Engineer: The target is the HTH LytTR-type domain of sensory transduction protein LytR from Streptococcus agalactiae serotype V.

Target: LTLTLSDRSVVVKMQDIVAASVEDGELTVSTVQKTYTIRKTLNWFKSRAVAPYFLQIHRNTVINLEMIEEIQPWFNHTLLLIMSNGEKFPVGRSYLKDLNEHLTM

Starting nanobody, numbered sequentially: QVQLVESGGALVQPGGSLRLSCAASGFTIDTGWSRWYRQAPGKEREWVAGIRGKRGIISYEDSVEGRFTISRDDARNTVYLQMNSLKPEDTAVYYCTKFQFDDSTDIWRSYWGQGTQVTVSS

Here is the predicted structure of the unmutated complex.
Amino acid sequence: LTLTLSDRSVVVKMQDIVAASVEDGELTVSTVQKTYTIRKTLNWFKSRAVAPYFLQIHRNTVINLEMIEEIQPWFNHTLLLIMSNGEKFPVGRSYLKDLNEHLTM
Amino acid sequence: QVQLVESGGALVQPGGSLRLSCAASGFTIDTGWSRWYRQAPGKEREWVAGIRGKRGIISYEDSVEGRFTISRDDARNTVYLQMNSLKPEDTAVYYCTKFQFDDSTDIWRSYWGQGTQVTVSS
Repeated sequence: LTLTLSDRSVVVKMQDIVAASVEDGELTVSTVQKTYTIRKTLNWFKSRAVAPYFLQIHRNTVINLEMIEEIQPWFNHTLLLIMSNGEKFPVGRSYLKDLNEHLTM
Repeated sequence: QVQLVESGGALVQPGGSLRLSCAASGFTIDTGWSRWYRQAPGKEREWVAGIRGKRGIISYEDSVEGRFTISRDDARNTVYLQMNSLKPEDTAVYYCTKFQFDDSTDIWRSYWGQGTQVTVSS
């Protein structure tokens, strides 16, 4: 996966990606070591980073299932994901069913 | 008490094969997710392969697909990684992990073994 930054291009292995999330029109792609920010959408990420281990867990967030370290109960009967790099992501209410199905399959 | 014990790591020539085993105790292997990671000296730990849930959904990182095979034996409560066509870049400590629901806390947790060393050199 090639990420075009404002001053350079970076190649990132898909299996090294922990999460991708969008805030204010900017996509943040995080790995264990580094975080990259580019002006792309979550749909752009989903169309380029096609792998069985990526799952959307929030309207603005995709995570790598193989890098989930812990899942704990969270506010309003939702869940909090803690990733292998220490990042924490709340699971959106409408995404709980799909996540639970992947956890219990 | 959940415990994972890896075995099968060895020194092997390029092109050789090894089978790693991960014996589990304190839970059954057919629930949750089983994974193999590896860590080479001076590098971050990287995911290698996974087998998920009762349906046994399997995935591999690109560089090992076609060469490595993850499997599990539910009767022996053991997960395997068959590694064929080994290359020097496969040299690493290999860890098995288990991602499992803990009924007592309602938390999904990762459990890790101690690792087994695989060295590929001529």

Analyst: Every structure and outcome here is a prediction, with no binding measurements involved.

Engineer: With the starting nanobody as the reference, the first step is Trp33Ile/Lys54Arg/Ser110Pro. Trp33 rests against target Leu65 and Leu103, Lys54 hydrogen-bonds to target Met105, and Ser110 to target Ile68 and Glu69. What happens?

Analyst: The modelled interaction gets weaker, with no reliable pose. Proline lacks an amide hydrogen and may disrupt backbone pairing with Glu69, but its effect is not isolated.

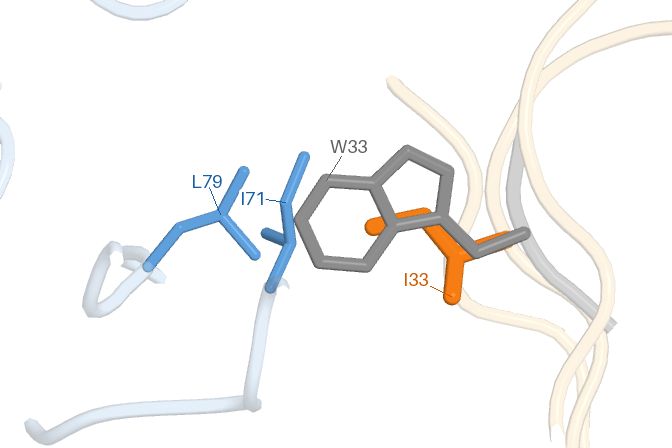
Trp33Ile near target Ile71 and Leu79, with the old binder overlaid on the new pose, the old side chain gray, the new orange and target residues blue. Only one of the repeated predictions is pictured each time, with dashes for its possible hydrogen bonds; a bond that most other predictions lack is treated as absent in the text.

Engineer: Arg35Met replaces an arginine that salt-bridges target Glu66 and bonds to the target backbone at Leu65, Glu66 and Ile68.

Analyst: Predicted strength is about the same, so the reference stays. Met35 touches target Glu70 in a different pose, so the arginine may still matter in the original one.

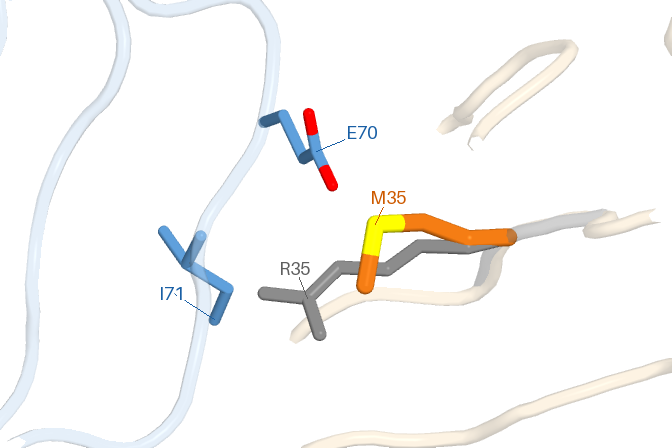
Arg35Met near target Glu70 and Ile71, old binder overlaid on the new pose.

Engineer: And Arg35Ile/Phe99Asn/Asp106Ile? Besides that arginine, it replaces Phe99, lying against target Ile68, Glu69 and Ile71, and Asp106, grazing target Ile71 and Pro73.

Analyst: The modelled interaction becomes far weaker, and placement is uncertain. Losing polar and hydrophobic contacts together may be too much.

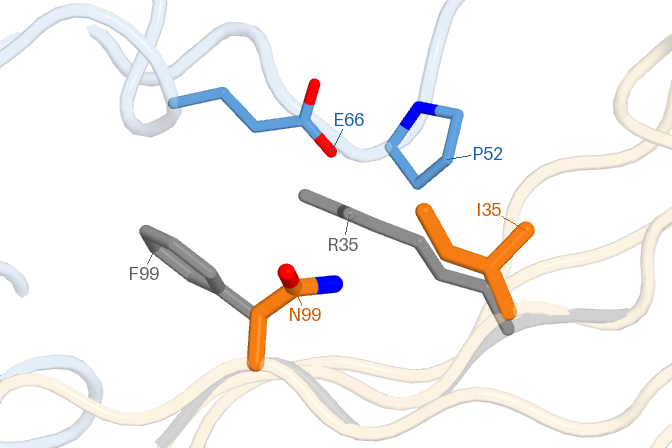
Arg35Ile/Phe99Asn near target Pro52 and Glu66, with the binders overlaid.

Engineer: Arg52His/Arg55Leu/Phe99His/Arg109Lys alters Phe99 again, the salt bridges from Arg52 to target Glu66 and Arg109 to target Glu70, and Arg55's contact with target Met105.

Analyst: Predicted binding is much weaker, without a dependable pose. Less positive charge may suit these glutamates poorly, though no single change can be blamed.

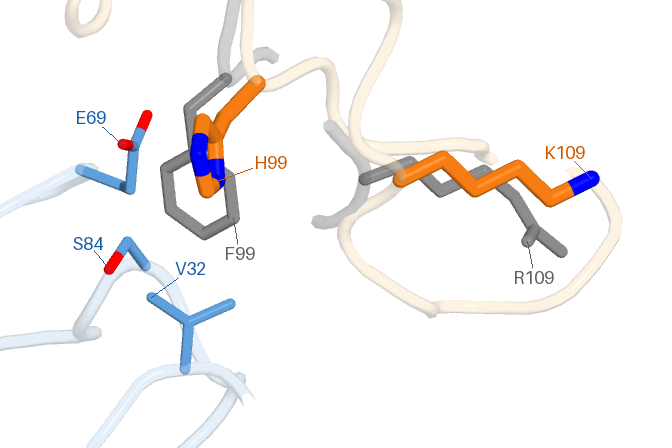
Phe99His/Arg109Lys near target Val32, Glu69 and Ser84, with the binders overlaid.

Engineer: What about Ile57Tyr/Phe99Arg/Asp106Tyr? Ile57 brushes target Met105, while Phe99 and Asp106 sit by target Ile71.

Analyst: The modelled interaction weakens sharply, and no convincing pose emerges. Arginine may be a poor substitute for a ring lying against the target's isoleucines.

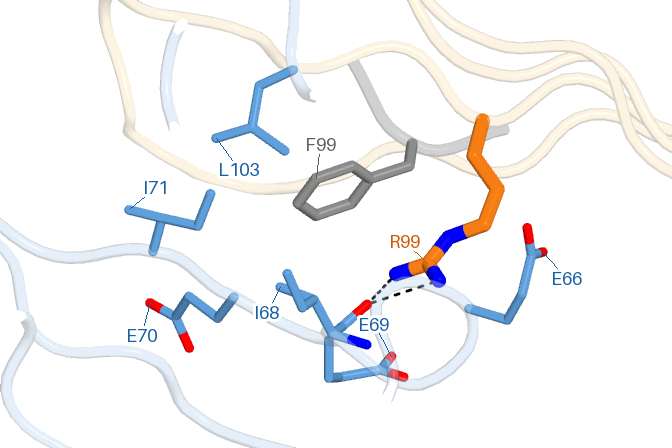
Phe99Arg with target Ile68, Glu69, Ile71 and Leu103.

Engineer: Ser110Thr changes the CDR3 serine that bonds to the backbone of target Ile68 and Glu69.

Analyst: The modelled interaction holds level, and serine stays. Threonine makes the same bonds, probably because it retains the hydroxyl.

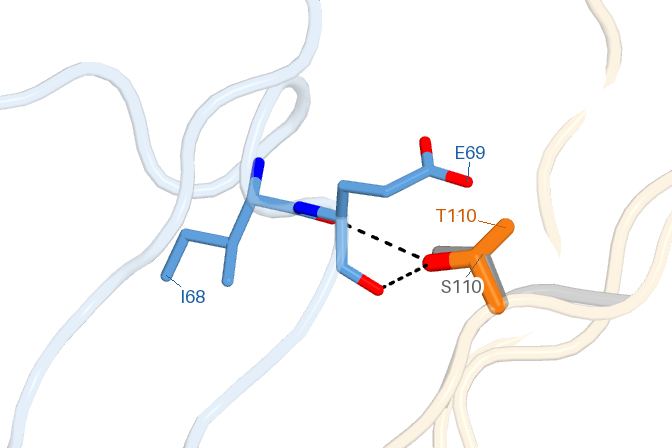
Ser110Thr with target Ile68 and Glu69.

Engineer: Arg52Ile/Lys54Ser/Ser110Thr repeats that and alters CDR2, where Arg52 pairs with target Glu66 and Lys54 with target Met105.

Analyst: Little changes in predicted strength, so the reference stands. Ile52 lies against target Tyr53, Leu65 and Glu66, Ser54 only skims the target, and Thr110 keeps its bonds. Both salt bridges to Glu66 disappear, perhaps offset by the new packing and a bridge from binder Arg55 to target Glu101.

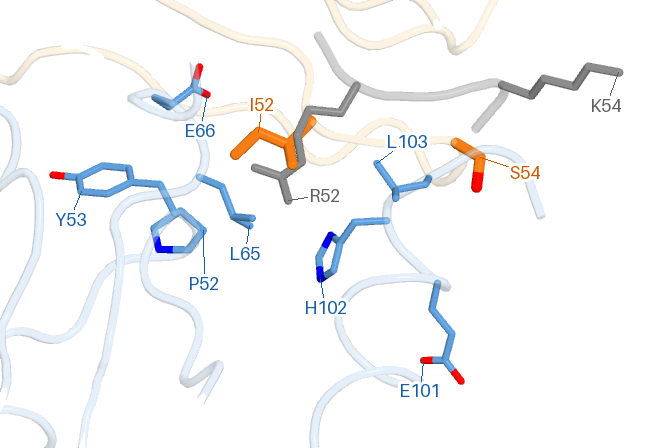
Arg52Ile/Lys54Ser with target Tyr53, Leu65, Glu66, Glu101 and His102.

Engineer: Next is Arg35Tyr/Gly50His/Trp108Phe. Arg35 holds target Glu66, Gly50 just reaches it, and Trp108 contacts target Ile71 and Leu103.

Analyst: A far weaker modelled interaction results, with the pose in doubt. Two new rings may crowd Glu66 just as the arginine's bonds are removed.

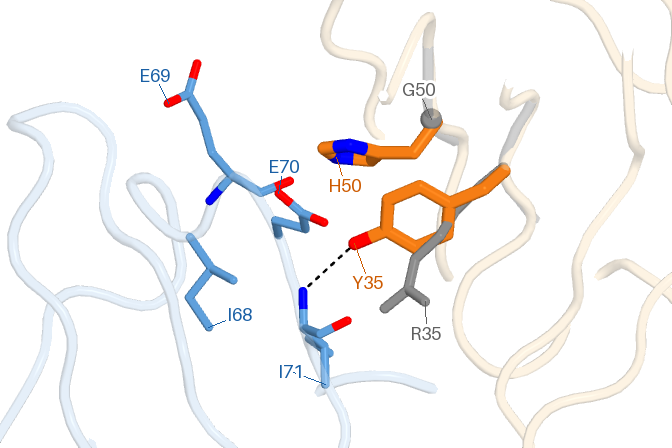
Arg35Tyr/Gly50His near target Ile68 through Ile71, with the binders overlaid.

Engineer: Trp33Val shrinks the CDR1 side chain resting on target Leu65 and Leu103. How does that fare?

Analyst: The modelled interaction gets far stronger, and this becomes the reference. Val33 itself only grazes target Glu66 and Leu103. However, binder Arg52 trades its Glu66 salt bridge for a bond to target His102's backbone, Lys54 gains a backbone bond with target Thr104, and Phe99 reaches target Glu70. The bulky indole probably keeps neighbouring loops from settling against the target.

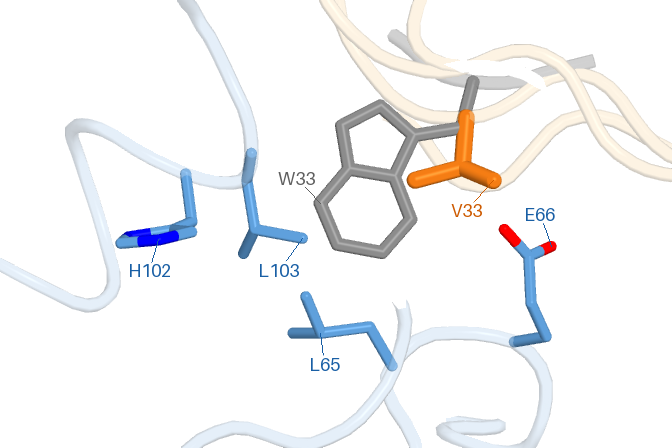
Trp33Val with target Leu65, Glu66, His102 and Leu103.

Engineer: And Asp30Gln/Thr31Leu/Ser110Arg? Asp30 has no lasting contact, Thr31 brushes target Leu103, and Ser110 bonds to target Glu69.

Analyst: Predicted binding turns much weaker, leaving no trustworthy pose. Arginine may not fit where a small hydroxyl meets the target backbone, though the CDR1 changes could contribute.

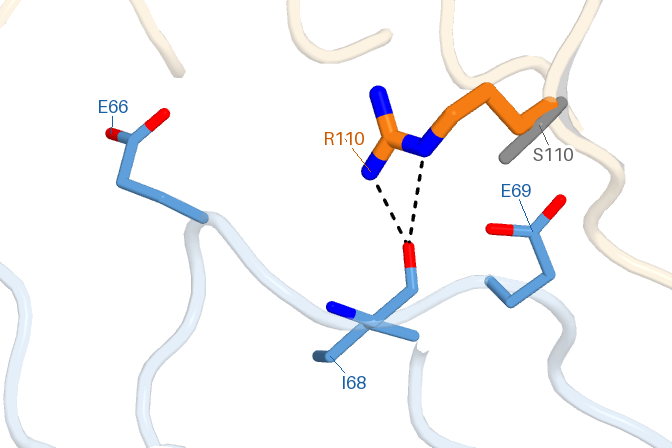
Ser110Arg with target Glu66, Ile68 and Glu69.

Engineer: Now Val33Ile/Lys54Arg/Gln100His. Val33 skims target Glu66 and Leu103, Lys54 pairs with the backbone of target Thr104 and Met105, and Gln100 has no regular partner.

Analyst: This gives a stronger modelled interaction and a new reference. Ile33 nestles against target Leu65 and Leu103, Arg54 bonds to Thr104's backbone, and His100 stays free. Isoleucine plausibly restores packing without tryptophan's bulk, but the credit cannot be divided. Ile33 and Arg54 also appear in the first step, which casts more suspicion on its proline.

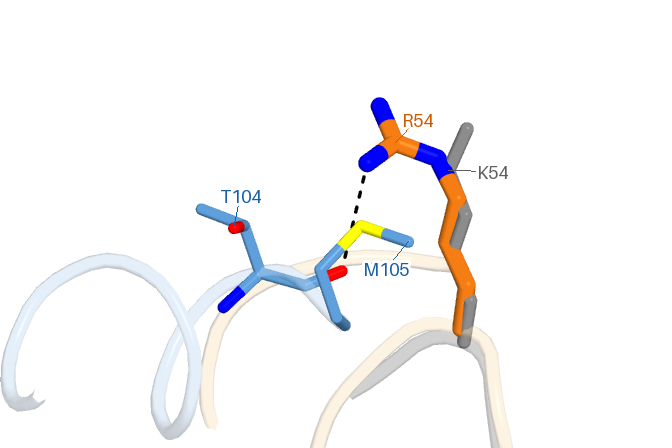
Lys54Arg with target Thr104 and Met105.

Engineer: What does Ser110Thr do on this reference, with the serine bonded to target Ile68 and Glu69?

Analyst: The modelled interaction is essentially unchanged, and the change is not kept. Those bonds persist, suggesting again that either hydroxyl serves.

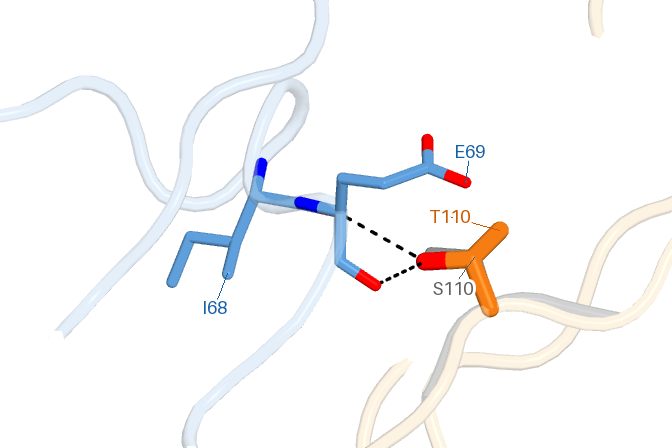
Ser110Thr beside target Ile68 and Glu69.

Engineer: Consider Asp30His/Ile58Tyr/Phe99Trp/Ile107Tyr. Asp30 grazes target Thr104 and Ile58 target Pro52. Phe99 covers target Ile68 through Ile71 and Leu103, while Ile107 meets target Glu70 and Gln72.

Analyst: The modelled interaction is far weaker, and the pose is unresolved. Larger rings at binder positions 99 and 107 may overfill an already close fit.

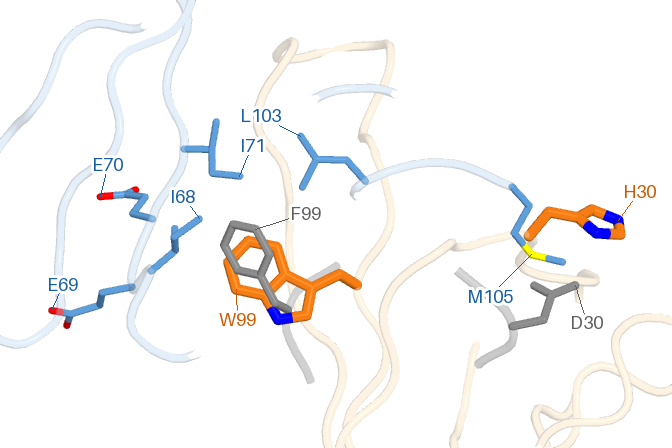
Phe99Trp/Asp30His with target Ile68 through Ile71, Leu103 and Met105.

Engineer: Ile33Met swaps the side chain against target Leu65 and Leu103 for an unbranched one.

Analyst: That weakens the modelled interaction, so isoleucine stays. Met33 touches both leucines, but packing is lost elsewhere, including binder Thr31 on target Thr104 and binder Ser59 on target Tyr53. Like tryptophan, methionine may reach too far for its neighbours to seat well.

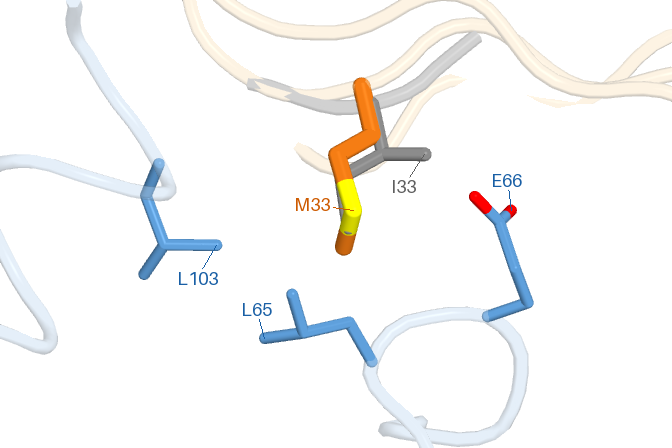
Ile33Met with target Leu65, Glu66 and Leu103.

Engineer: What of Arg54Asn/Ile107His/Trp108Ile? Arg54 bonds to target Thr104, Ile107 touches target Glu70 and Gln72, and Trp108 spans target Ile71, Leu103 and Thr104.

Analyst: Binding is predicted to be much weaker, with no clear placement. Losing the indole's broad surface is one possible cause.

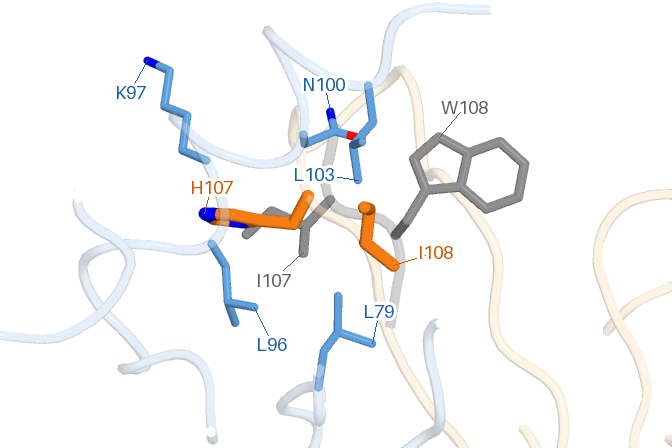
Trp108Ile/Ile107His near target Leu79, Leu96 and Leu103, with the binders overlaid.

Engineer: In Thr28Ser/Phe99Leu/Phe101Leu/Ser110Thr, Thr28 and Phe101 lack stable contacts. Phe99 covers target Ile68 through Ile71 and Leu103, and Ser110 bonds to that stretch's backbone.

Analyst: The modelled interaction gets stronger, and all four changes enter the reference. Leu99 rests only on Ile68, Thr110 preserves the bonds, and Ser28 and Leu101 have no steady partners. The contacts do not explain the gain.

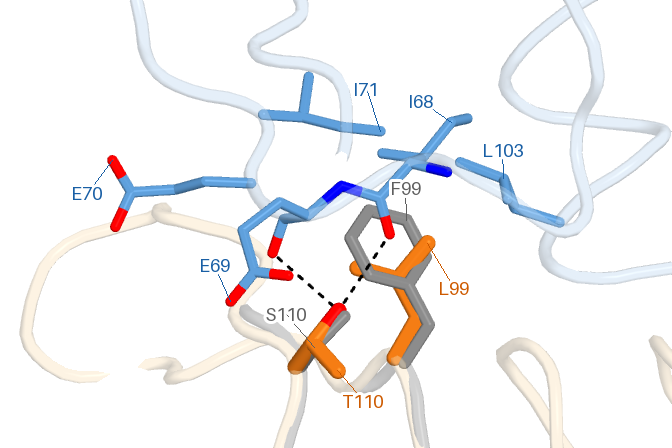
Phe99Leu/Ser110Thr with target Ile68 through Ile71 and Leu103.

Engineer: And Asp30Ser/Ile58Lys/Asp103Glu/Asp106Gly? Binder Asp30 and Asp103 hold nothing steadily, Ile58 brushes target Pro52, and Asp106 skims target Ile71 and Pro73.

Analyst: Predicted strength stays about level, so the reference remains. The replacements are just as peripheral, which probably explains the tolerance.

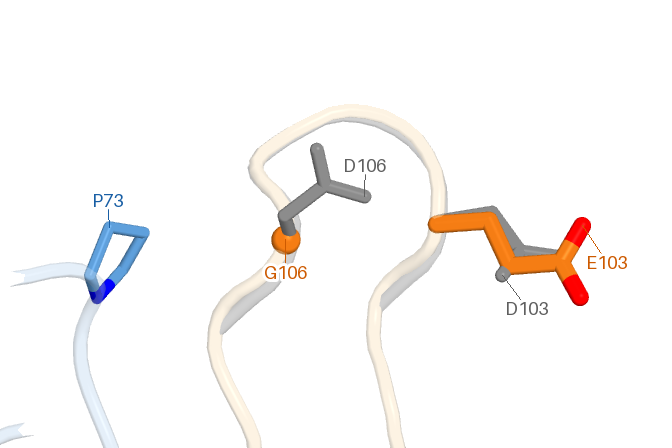
Asp106Gly/Asp103Glu with target Pro73.

Engineer: Trp108Phe changes the ring lying across target Ile71, Leu103 and Thr104.

Analyst: The modelled interaction comes out weaker, and tryptophan stays. Phe108 keeps a backbone bond with Ile71 and still touches Ile71 and Leu103, but misses Thr104. Binder Arg52 also loses its bond to target His102. The larger ring seems better at bridging the target's strand and helix.

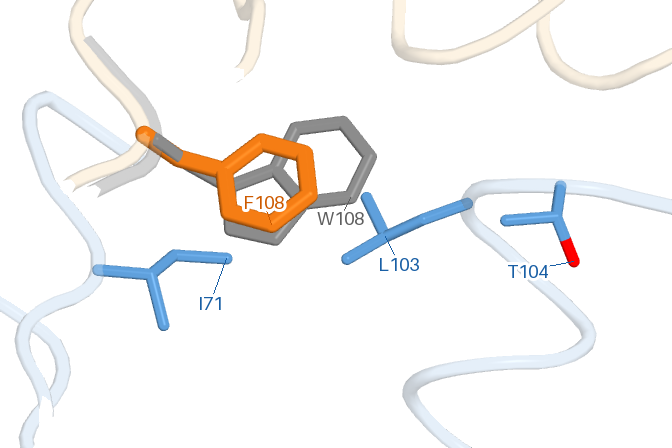
Trp108Phe with target Ile71, Leu103 and Thr104.

Engineer: How about Gly32Leu/Arg55Trp/Ile107His/Trp108Leu? Gly32 pairs with the target backbone at Leu103 and Arg55 at Met105. Ile107 meets target Glu70 and Gln72, and Trp108 forms that bridge.

Analyst: The modelled interaction gets far weaker. Leu32 adds packing on target Thr104 and Met105, and His107 bonds to Glu70, but Trp55 loses hold and Leu108 reaches only target Ile71. Binder Ile33 also leaves target Leu65 and Leu103. The additions probably cannot repay the lost hydrophobic packing.

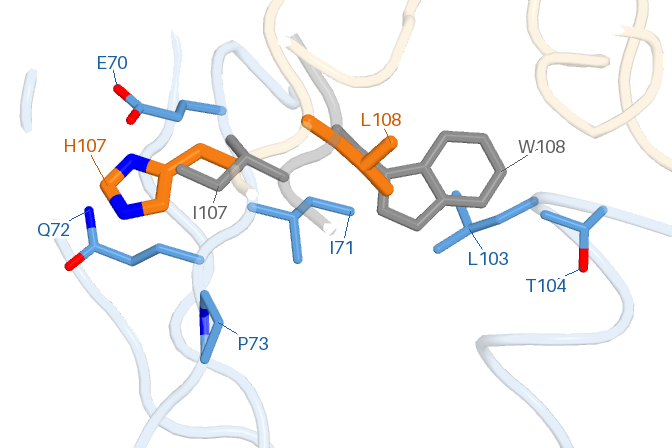
Trp108Leu/Ile107His with target Glu70, Ile71, Gln72, Leu103 and Thr104.

Engineer: Which design is best overall?

Analyst: The one carrying Thr28Ser/Trp33Ile/Lys54Arg/Phe99Leu/Gln100His/Phe101Leu/Ser110Thr. Its interface is confidently predicted, and its modelled interaction is far stronger than the starting nanobody's.

Final sequence: QVQLVESGGALVQPGGSLRLSCAASGFSIDTGISRWYRQAPGKEREWVAGIRGRRGIISYEDSVEGRFTISRDDARNTVYLQMNSLKPEDTAVYYCTKLHLDDSTDIWRTYWGQGTQVTVSS

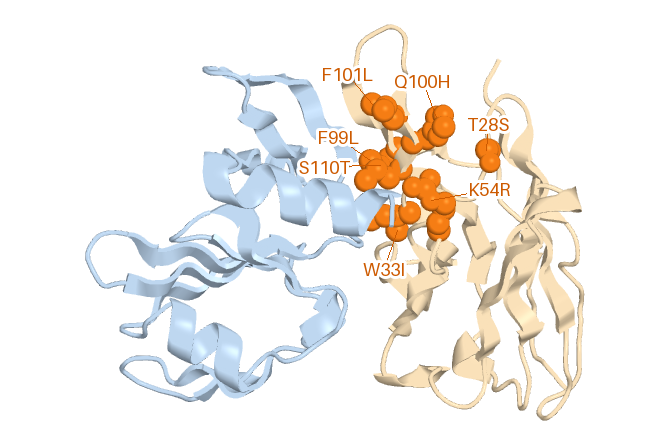
The final complex, with the target pale blue, the binder pale orange and side chains differing from the start as orange spheres.

Engineer: What does this target want from a binder?

Analyst: The predictions favor a compact, branched hydrophobic residue at binder position 33, facing target Leu65 and Leu103, and tryptophan at 108, spanning target Ile71, Leu103 and Thr104. Single changes support both. At 110, serine and threonine serve about equally in bonding to the target backbone. Leucine or phenylalanine fits at 99, against target Ile68.

Around these, binder Arg35, Tyr37, Trp47 and Ser59 engage target Glu66, Ile107 and Arg109 meet target Glu70, and Gly32, Arg52, Arg54 and Arg55 bond to the target backbone from His102 to Met105. These contacts are not individually shown to be essential.

The predictions disfavor long or bulky residues at 33 and smaller ones at 108. Less certainly, since these come with other changes, they also disfavor proline or arginine at 110 and polar or larger residues at 99.